Scientist: How does a small helical binder grip a site where aromatic and aliphatic side chains on strands lie beside loops with exposed backbone? It has to cover the greasy parts while satisfying the polar ones. The target is a glyoxalase/bleomycin resistance protein/dioxygenase superfamily protein from the Terrabacteria group.

Its sequence is: MSEQPYFHIGVVVADLESAIEYYSRIHGLEFTKPAHVTNPRLEDPHPHEQVVHVAFSKQGPPYYELIESDGDEGIFSTANEGRILYLGLWEPDMEGRLEALQAEGIAVEAASRSAEGATPGWIITEPDALGVRYEYVDLAEKQAIETWIETDEFPGL

The starting minibinder, of 65 residues, is: MTPVKKALQMVEDNLAQTRQQYKEALAASSGKSAPAVRRHYTPAIAQLKGIERKGERLKREEEAQ

A model of the two together, with the target as the first chain:
Amino acid sequence: MSEQPYFHIGVVVADLESAIEYYSRIHGLEFTKPAHVTNPRLEDPHPHEQVVHVAFSKQGPPYYELIESDGDEGIFSTANEGRILYLGLWEPDMEGRLEALQAEGIAVEAASRSAEGATPGWIITEPDALGVRYEYVDLAEKQAIETWIETDEFPGL
Amino acid sequence: MTPVKKALQMVEDNLAQTRQQYKEALAASSGKSAPAVRRHYTPAIAQLKGIERKGERLKREEEAQ
């Protein structure tokens, strides 16, 4: 599997505002204004809509992405609170990535799709042998995400 | 390649890439901006090195069996 540019570290946290304060104090990081990010069809594994509260560090790449936990099931559940949930990579070819993961026998734990079920905007693999998940984010989203981080203006608000 | 060795290779590749990004960011920095660059990159590199150490331990355990 070819290496992709590593661009962020995802961490699920119990309380977003407290985590922002902690990372700001301990690591000297600044964060975007928290945003409500809608996943209209999140498959982890059952399809559902989920709105998550998210902040990105202003410093990066790699960026820290802090995601507030929500509920007892799925990828952003309270069970996943802790250190690093995933390492995030830009992916220029999401369909090819899905095919490569399948060929390698690597399961996808979460996929975020449009309501129509089109190619996911991002996917998260199940943990590997070292306990590491990888998130592959469609490279087409790069400019919008980086603009959000730079301007503190989440385009979906 | 075993699952541990594959996973370790992935972390080592990401670590190398992050170190290269750090090197480039420092080269582009000034005396005023370099401390911020260091604060940004060194925690991320330390976390990847921690995962690498875990992978190296598991690899040694796997080979000892």

Colleague: The binder lays two helices across the site. The structures and binding effects are presumably sensible estimates, but all are computed and none is measured. Each design is compared with the reference, the best one so far.

Scientist: What happens with L to D at position 8 and K to G at position 54?

Colleague: The pair is predicted to be strongly deleterious, so the start remains the reference. Binder L8 grazes target L130, while K54 rests against that leucine and hydrogen bonds to its backbone. The variant cannot be placed reliably. Losing the lysine's grip or destabilizing the helices could be responsible.

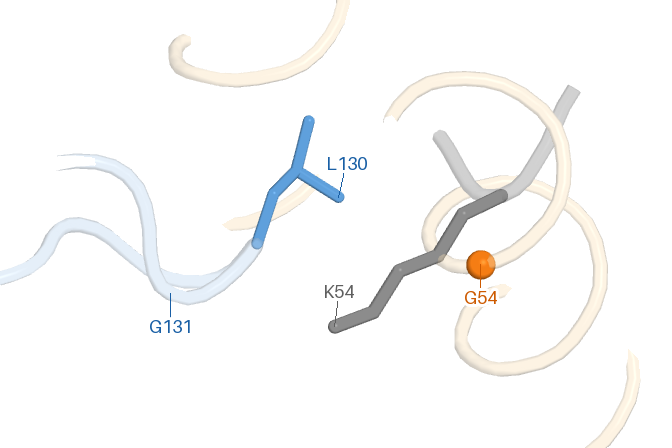
K to G at binder position 54 near target L130 and G131, with the old side chain gray, the new residue orange and target residues blue. Here and below, any dashes link polar atoms that lie close in one sampled model; the discussion ignores those that don't recur across predictions.

Scientist: And P to L at position 43, in the second helix?

Colleague: Predicted affinity increases greatly, and this becomes the reference. Proline reaches only target H27, whereas leucine nestles among Y23, H27 and Y64. Binder H40 and A44 also gain contact with target Y64, and binder Q21 with target P61. Leucine probably fills this aromatic patch better while relieving proline's strain on the helix.

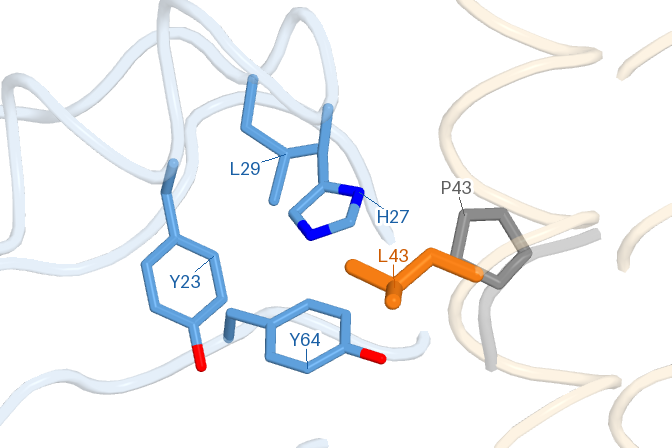
P to L at position 43, with target Y23, H27, L29 and Y64.

Scientist: What about K to F at position 6 with R to K at position 39?

Colleague: That is predicted to be neutral and is not kept. Phenylalanine gives up the salt bridge from binder K6 to target E104, while lysine at 39 leans on target H27 as arginine does. The salt bridge appears dispensable.

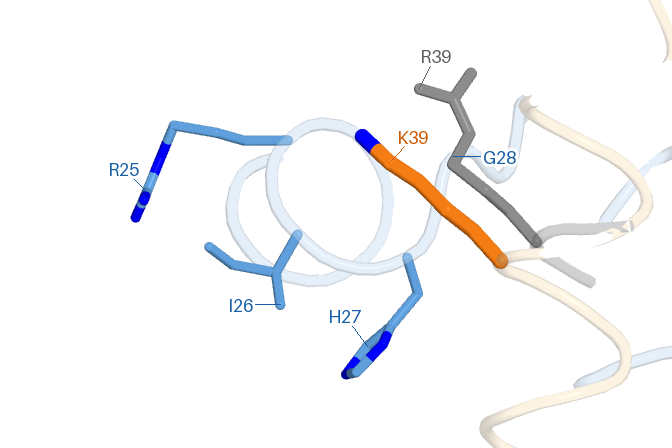
R to K at position 39, beside target R25, I26, H27 and G28.

Scientist: And R to G at position 39?

Colleague: It scores above the reference and replaces it. Glycine only brushes target H27 and L29, but binder L43 now reaches L29, and binder H40 hydrogen bonds to the backbone of target Q59. Removing the long side chain from H27 may let the helix settle closer, which lysine would not allow.

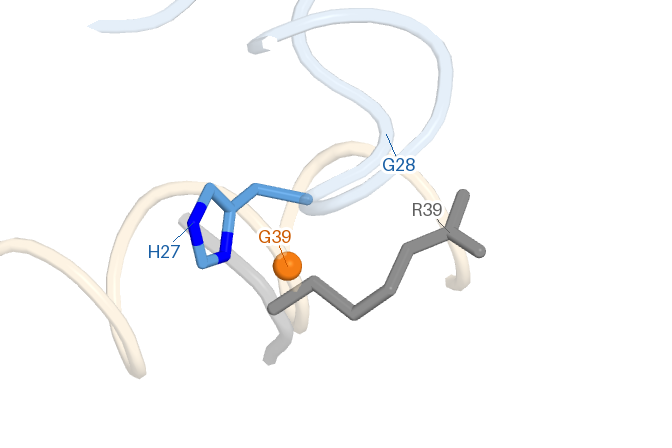
R to G at position 39, beside target H27 and G28.

Scientist: How about H to S at position 40 with L to Y at position 43?

Colleague: This is a far poorer predicted binder. Serine makes a backbone hydrogen bond to target Y64 but loses histidine's bonds to the backbone of target Q59 and P62. Tyrosine keeps leucine's aromatic neighbors yet loses target L29, and binder Q47 lets go of target Y64. Either substitution could be to blame.

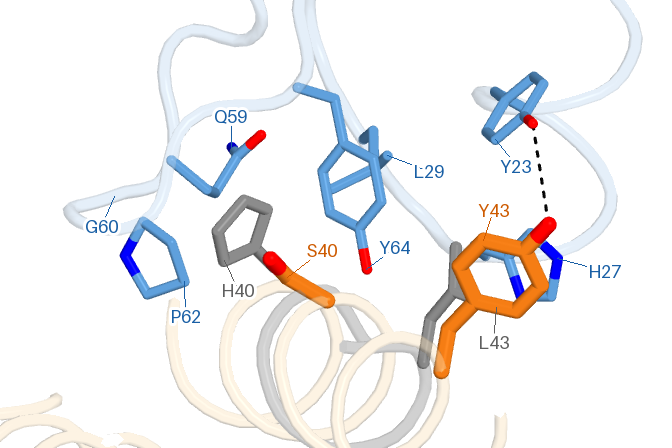
H to S at position 40 and L to Y at position 43, with target Y23, H27, Q59, P62 and Y64.

Scientist: What does Q to Y at position 47 do?

Colleague: Predicted affinity decreases sharply. Glutamine hydrogen bonds to target Y64 and lies against I84. Tyrosine touches target I84 and L87 but abandons Y64, and binder H40, L43 and A44 lose contacts too. The larger ring probably displaces this stretch of helix.

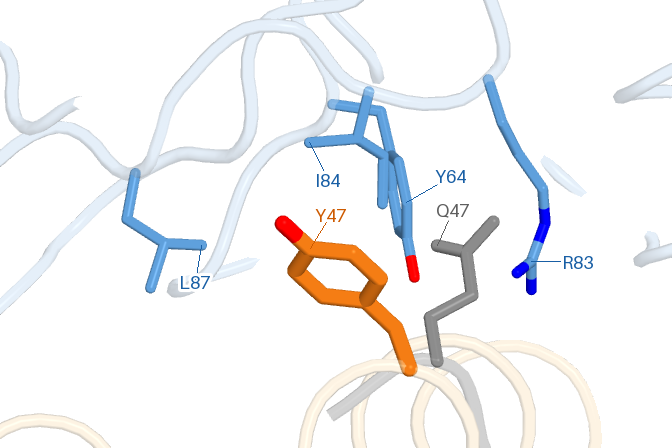
Q to Y at position 47, among target Y64, R83, I84 and L87.

Scientist: On the first helix, what about N to F at position 14 with Q to F at position 17?

Colleague: The pair is computed to be favorable and is carried forward. Asparagine touches only target Y6, whereas binder F14 also reaches target I9, P62, L87 and L89. Binder F17 trades a hydrogen bond to the Y6 backbone for contact with target M1, Q4, Y6, P61 and P62. Burying this largely nonpolar surface plausibly explains the gain, though neither ring can be credited alone.

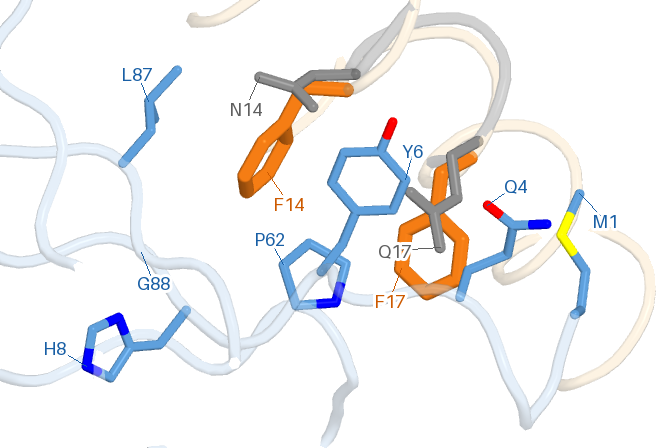
N to F at position 14 and Q to F at position 17, with target M1, Q4, Y6, P62 and L87.

Scientist: And A to V at position 44?

Colleague: It scores level with the reference, so alanine stays. Alanine sits against target Y64 and makes a backbone hydrogen bond to it. Valine meets target I9 instead, as does binder L48, while binder H40 and I51 each lose some contact. Gains and losses seem to cancel.

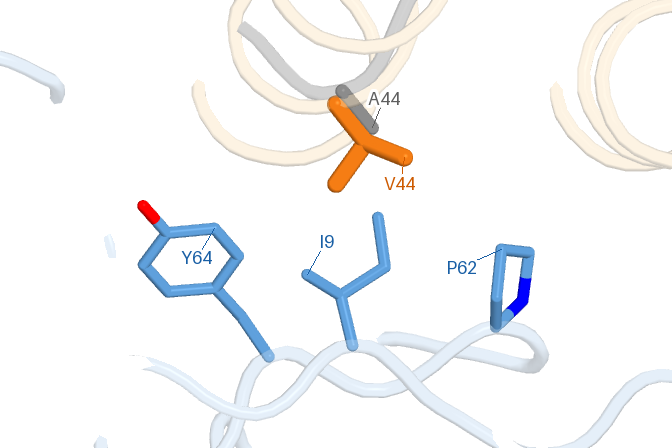
A to V at position 44, near target I9, P62 and Y64.

Scientist: What about F to Y at position 17?

Colleague: Predicted affinity is essentially unchanged, and phenylalanine stays. Tyrosine still covers target Q4, Y6, P61 and P62. It loses target M1, and binder Q21 leaves P61, apparently at little cost.

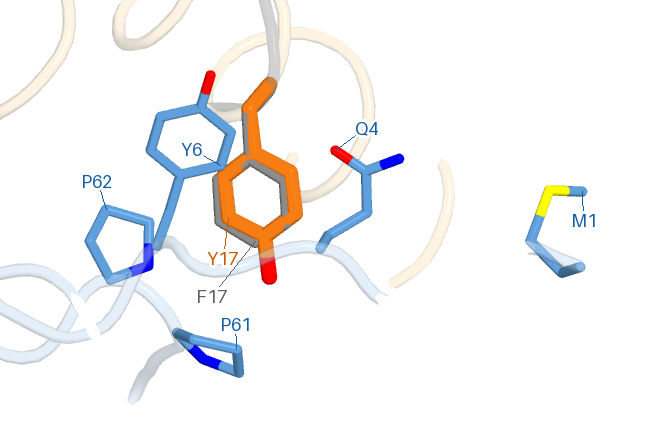
F to Y at position 17, with target M1, Q4, Y6, P61 and P62.

Scientist: Suppose F to Y at position 17 comes with Q to K at position 21?

Colleague: That too is predicted to be neutral, leaving the reference in place. Tyrosine sits as before, and lysine touches target P61 as glutamine does, perhaps through its similarly slender, flexible stem.

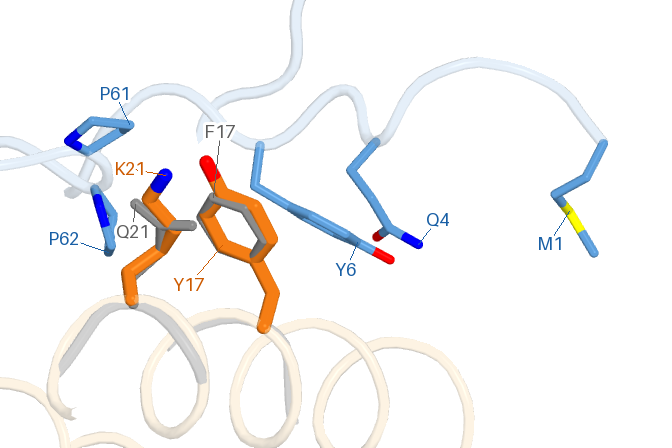
F to Y at position 17 and Q to K at position 21, near target Y6, P61 and P62.

Scientist: What follows from F to T at position 14 with A to W at position 44?

Colleague: The design scores far below the reference. Threonine hydrogen bonds to target Y6 but gives up I9, P62, L87 and L89. Tryptophan reaches much of that surface from the other helix, yet binder F17 and T18 lose target P62. Its bulk may wedge the first helix away, though that cannot be separated from the loss of phenylalanine.

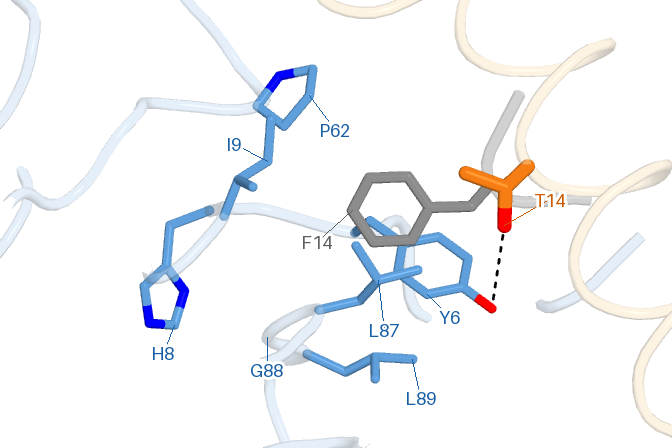
F to T at position 14, with target Y6, I9, P62, L87 and L89.

Scientist: And Q to W at position 21?

Colleague: It is computed to be unfavorable. Tryptophan adds target Y6 and P62 to glutamine's contact with P61, but binder F14 loses target I9 and P62, and binder F17 loses P61. The indole seems to compete with the rings already there.

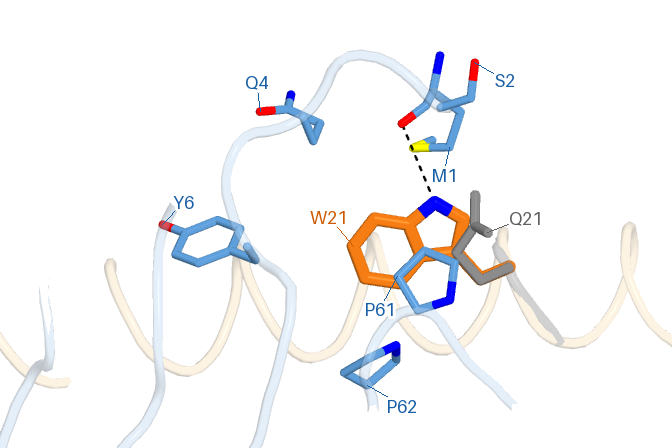
Q to W at position 21, near target M1, Y6, P61 and P62.

Scientist: How does F to Y at position 17 fare with A to S at position 36?

Colleague: It is a comparable predicted binder and is not adopted. Tyrosine again keeps the ring's contacts except target M1, and serine lies against target E30 like alanine. Neither hydroxyl seems to add anything.

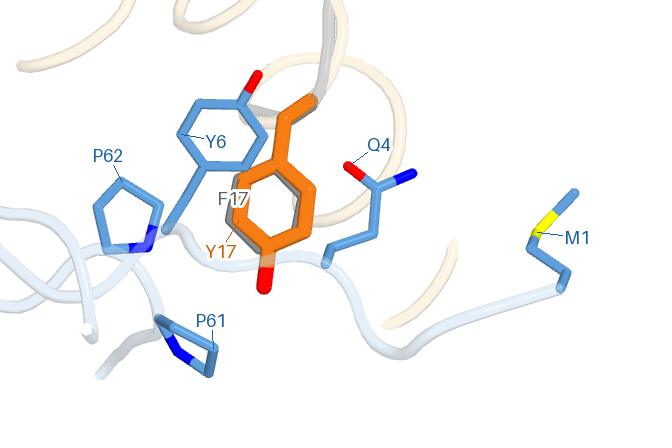
F to Y at position 17, beside target M1, Q4, Y6, P61 and P62.

Scientist: What about E to M at position 24 with H to R at position 40?

Colleague: Predicted affinity decreases greatly. Methionine loses glutamate's contact with target M1 and finds no lasting partner. Arginine hydrogen bonds to the backbone of target P61 instead of Q59 and P62, and leaves Y63 and Y64. As with serine, losing histidine's fit is a likely cause, but neither design isolates it.

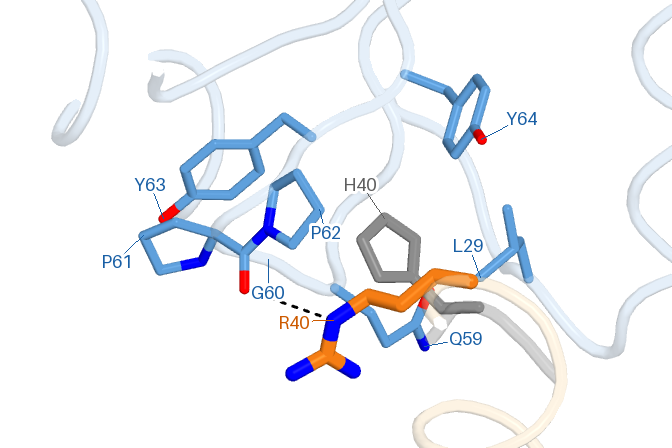
H to R at position 40, with target L29 and Q59 through Y64.

Scientist: And D to P at position 13 with Q to H at position 47?

Colleague: The pair is computed to be neutral, so the reference holds. Histidine, unlike tyrosine, preserves glutamine's hydrogen bond to target Y64 along with the I84 contact. Either residue at 13 only skims target Y6. The contacts do not explain why a helical proline is tolerated here.

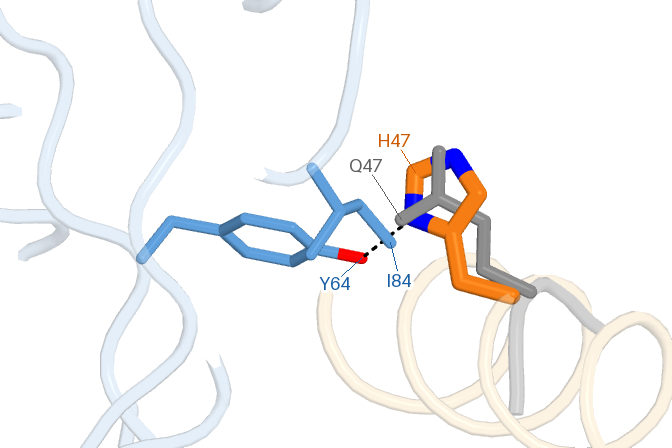
Q to H at position 47, with target Y64 and I84.

Scientist: What does L to Y at position 8 do?

Colleague: It scores about even, and leucine stays. Both side chains make only glancing contact with target L130, suggesting a peripheral position.

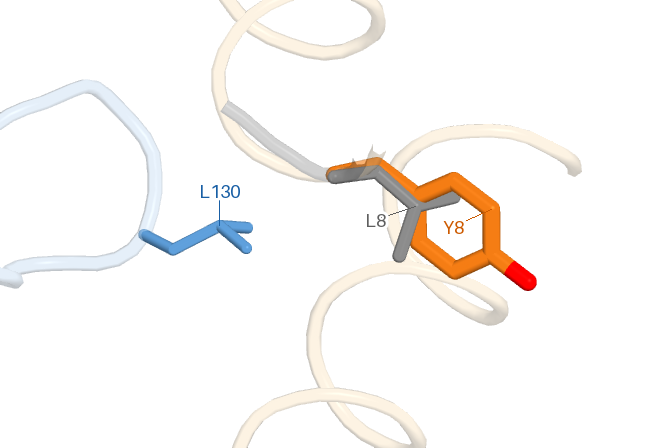
L to Y at position 8, near target L130.

Scientist: And F to W at position 17?

Colleague: Predicted affinity hardly moves, and the substitution is not kept. Like tyrosine, tryptophan covers target Q4, Y6, P61 and P62 without M1. There seems to be room for different rings.

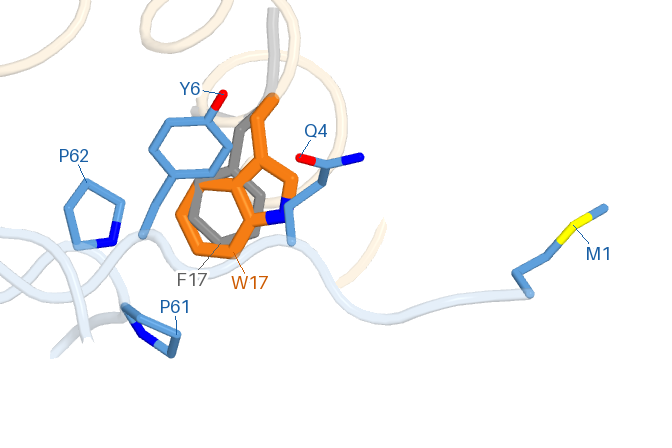
F to W at position 17, with target M1, Q4, Y6, P61 and P62.

Scientist: Which design comes out best overall?

Colleague: The one combining P to L at position 43, R to G at position 39, N to F at position 14 and Q to F at position 17. It is a far better predicted binder than the start, with a confidently modelled interface.

Its sequence is: MTPVKKALQMVEDFLAFTRQQYKEALAASSGKSAPAVRGHYTLAIAQLKGIERKGERLKREEEAQ

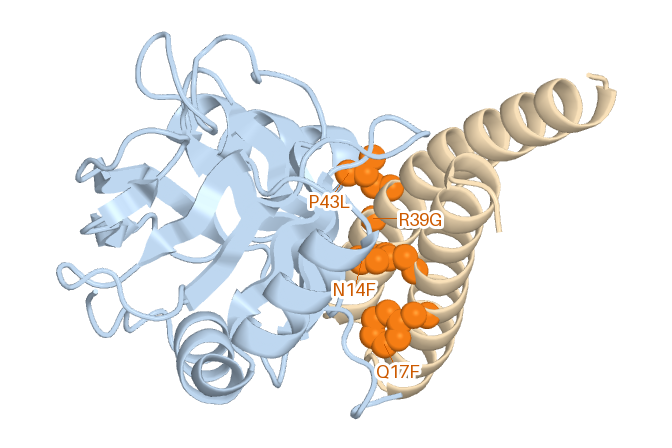
The whole complex, with the target pale blue, the binder pale orange and side chains that differ from the start as orange spheres.

Scientist: So what does this target want from a binder?

Colleague: On the first helix, the predictions favor phenylalanine at 14, against target I9, L87 and L89, together with phenylalanine, tyrosine or tryptophan at 17, over target Y6, P61 and P62. On the second, they favor leucine at 43 among target Y23, H27 and Y64, with glycine at 39. The preferred polar residues are histidine at 40, bonding to loop backbone, and glutamine or histidine at 47, bonding to target Y64. Binder A7, I51 and K54 complete the interface around target L130.

They disfavor proline at 43, tyrosine at 47 and tryptophan at 21. Designs that replace binder F14, H40 or K54 also score far lower, although each carries another substitution. Added bulk is expected to help where it fills nonpolar space without displacing neighboring contacts.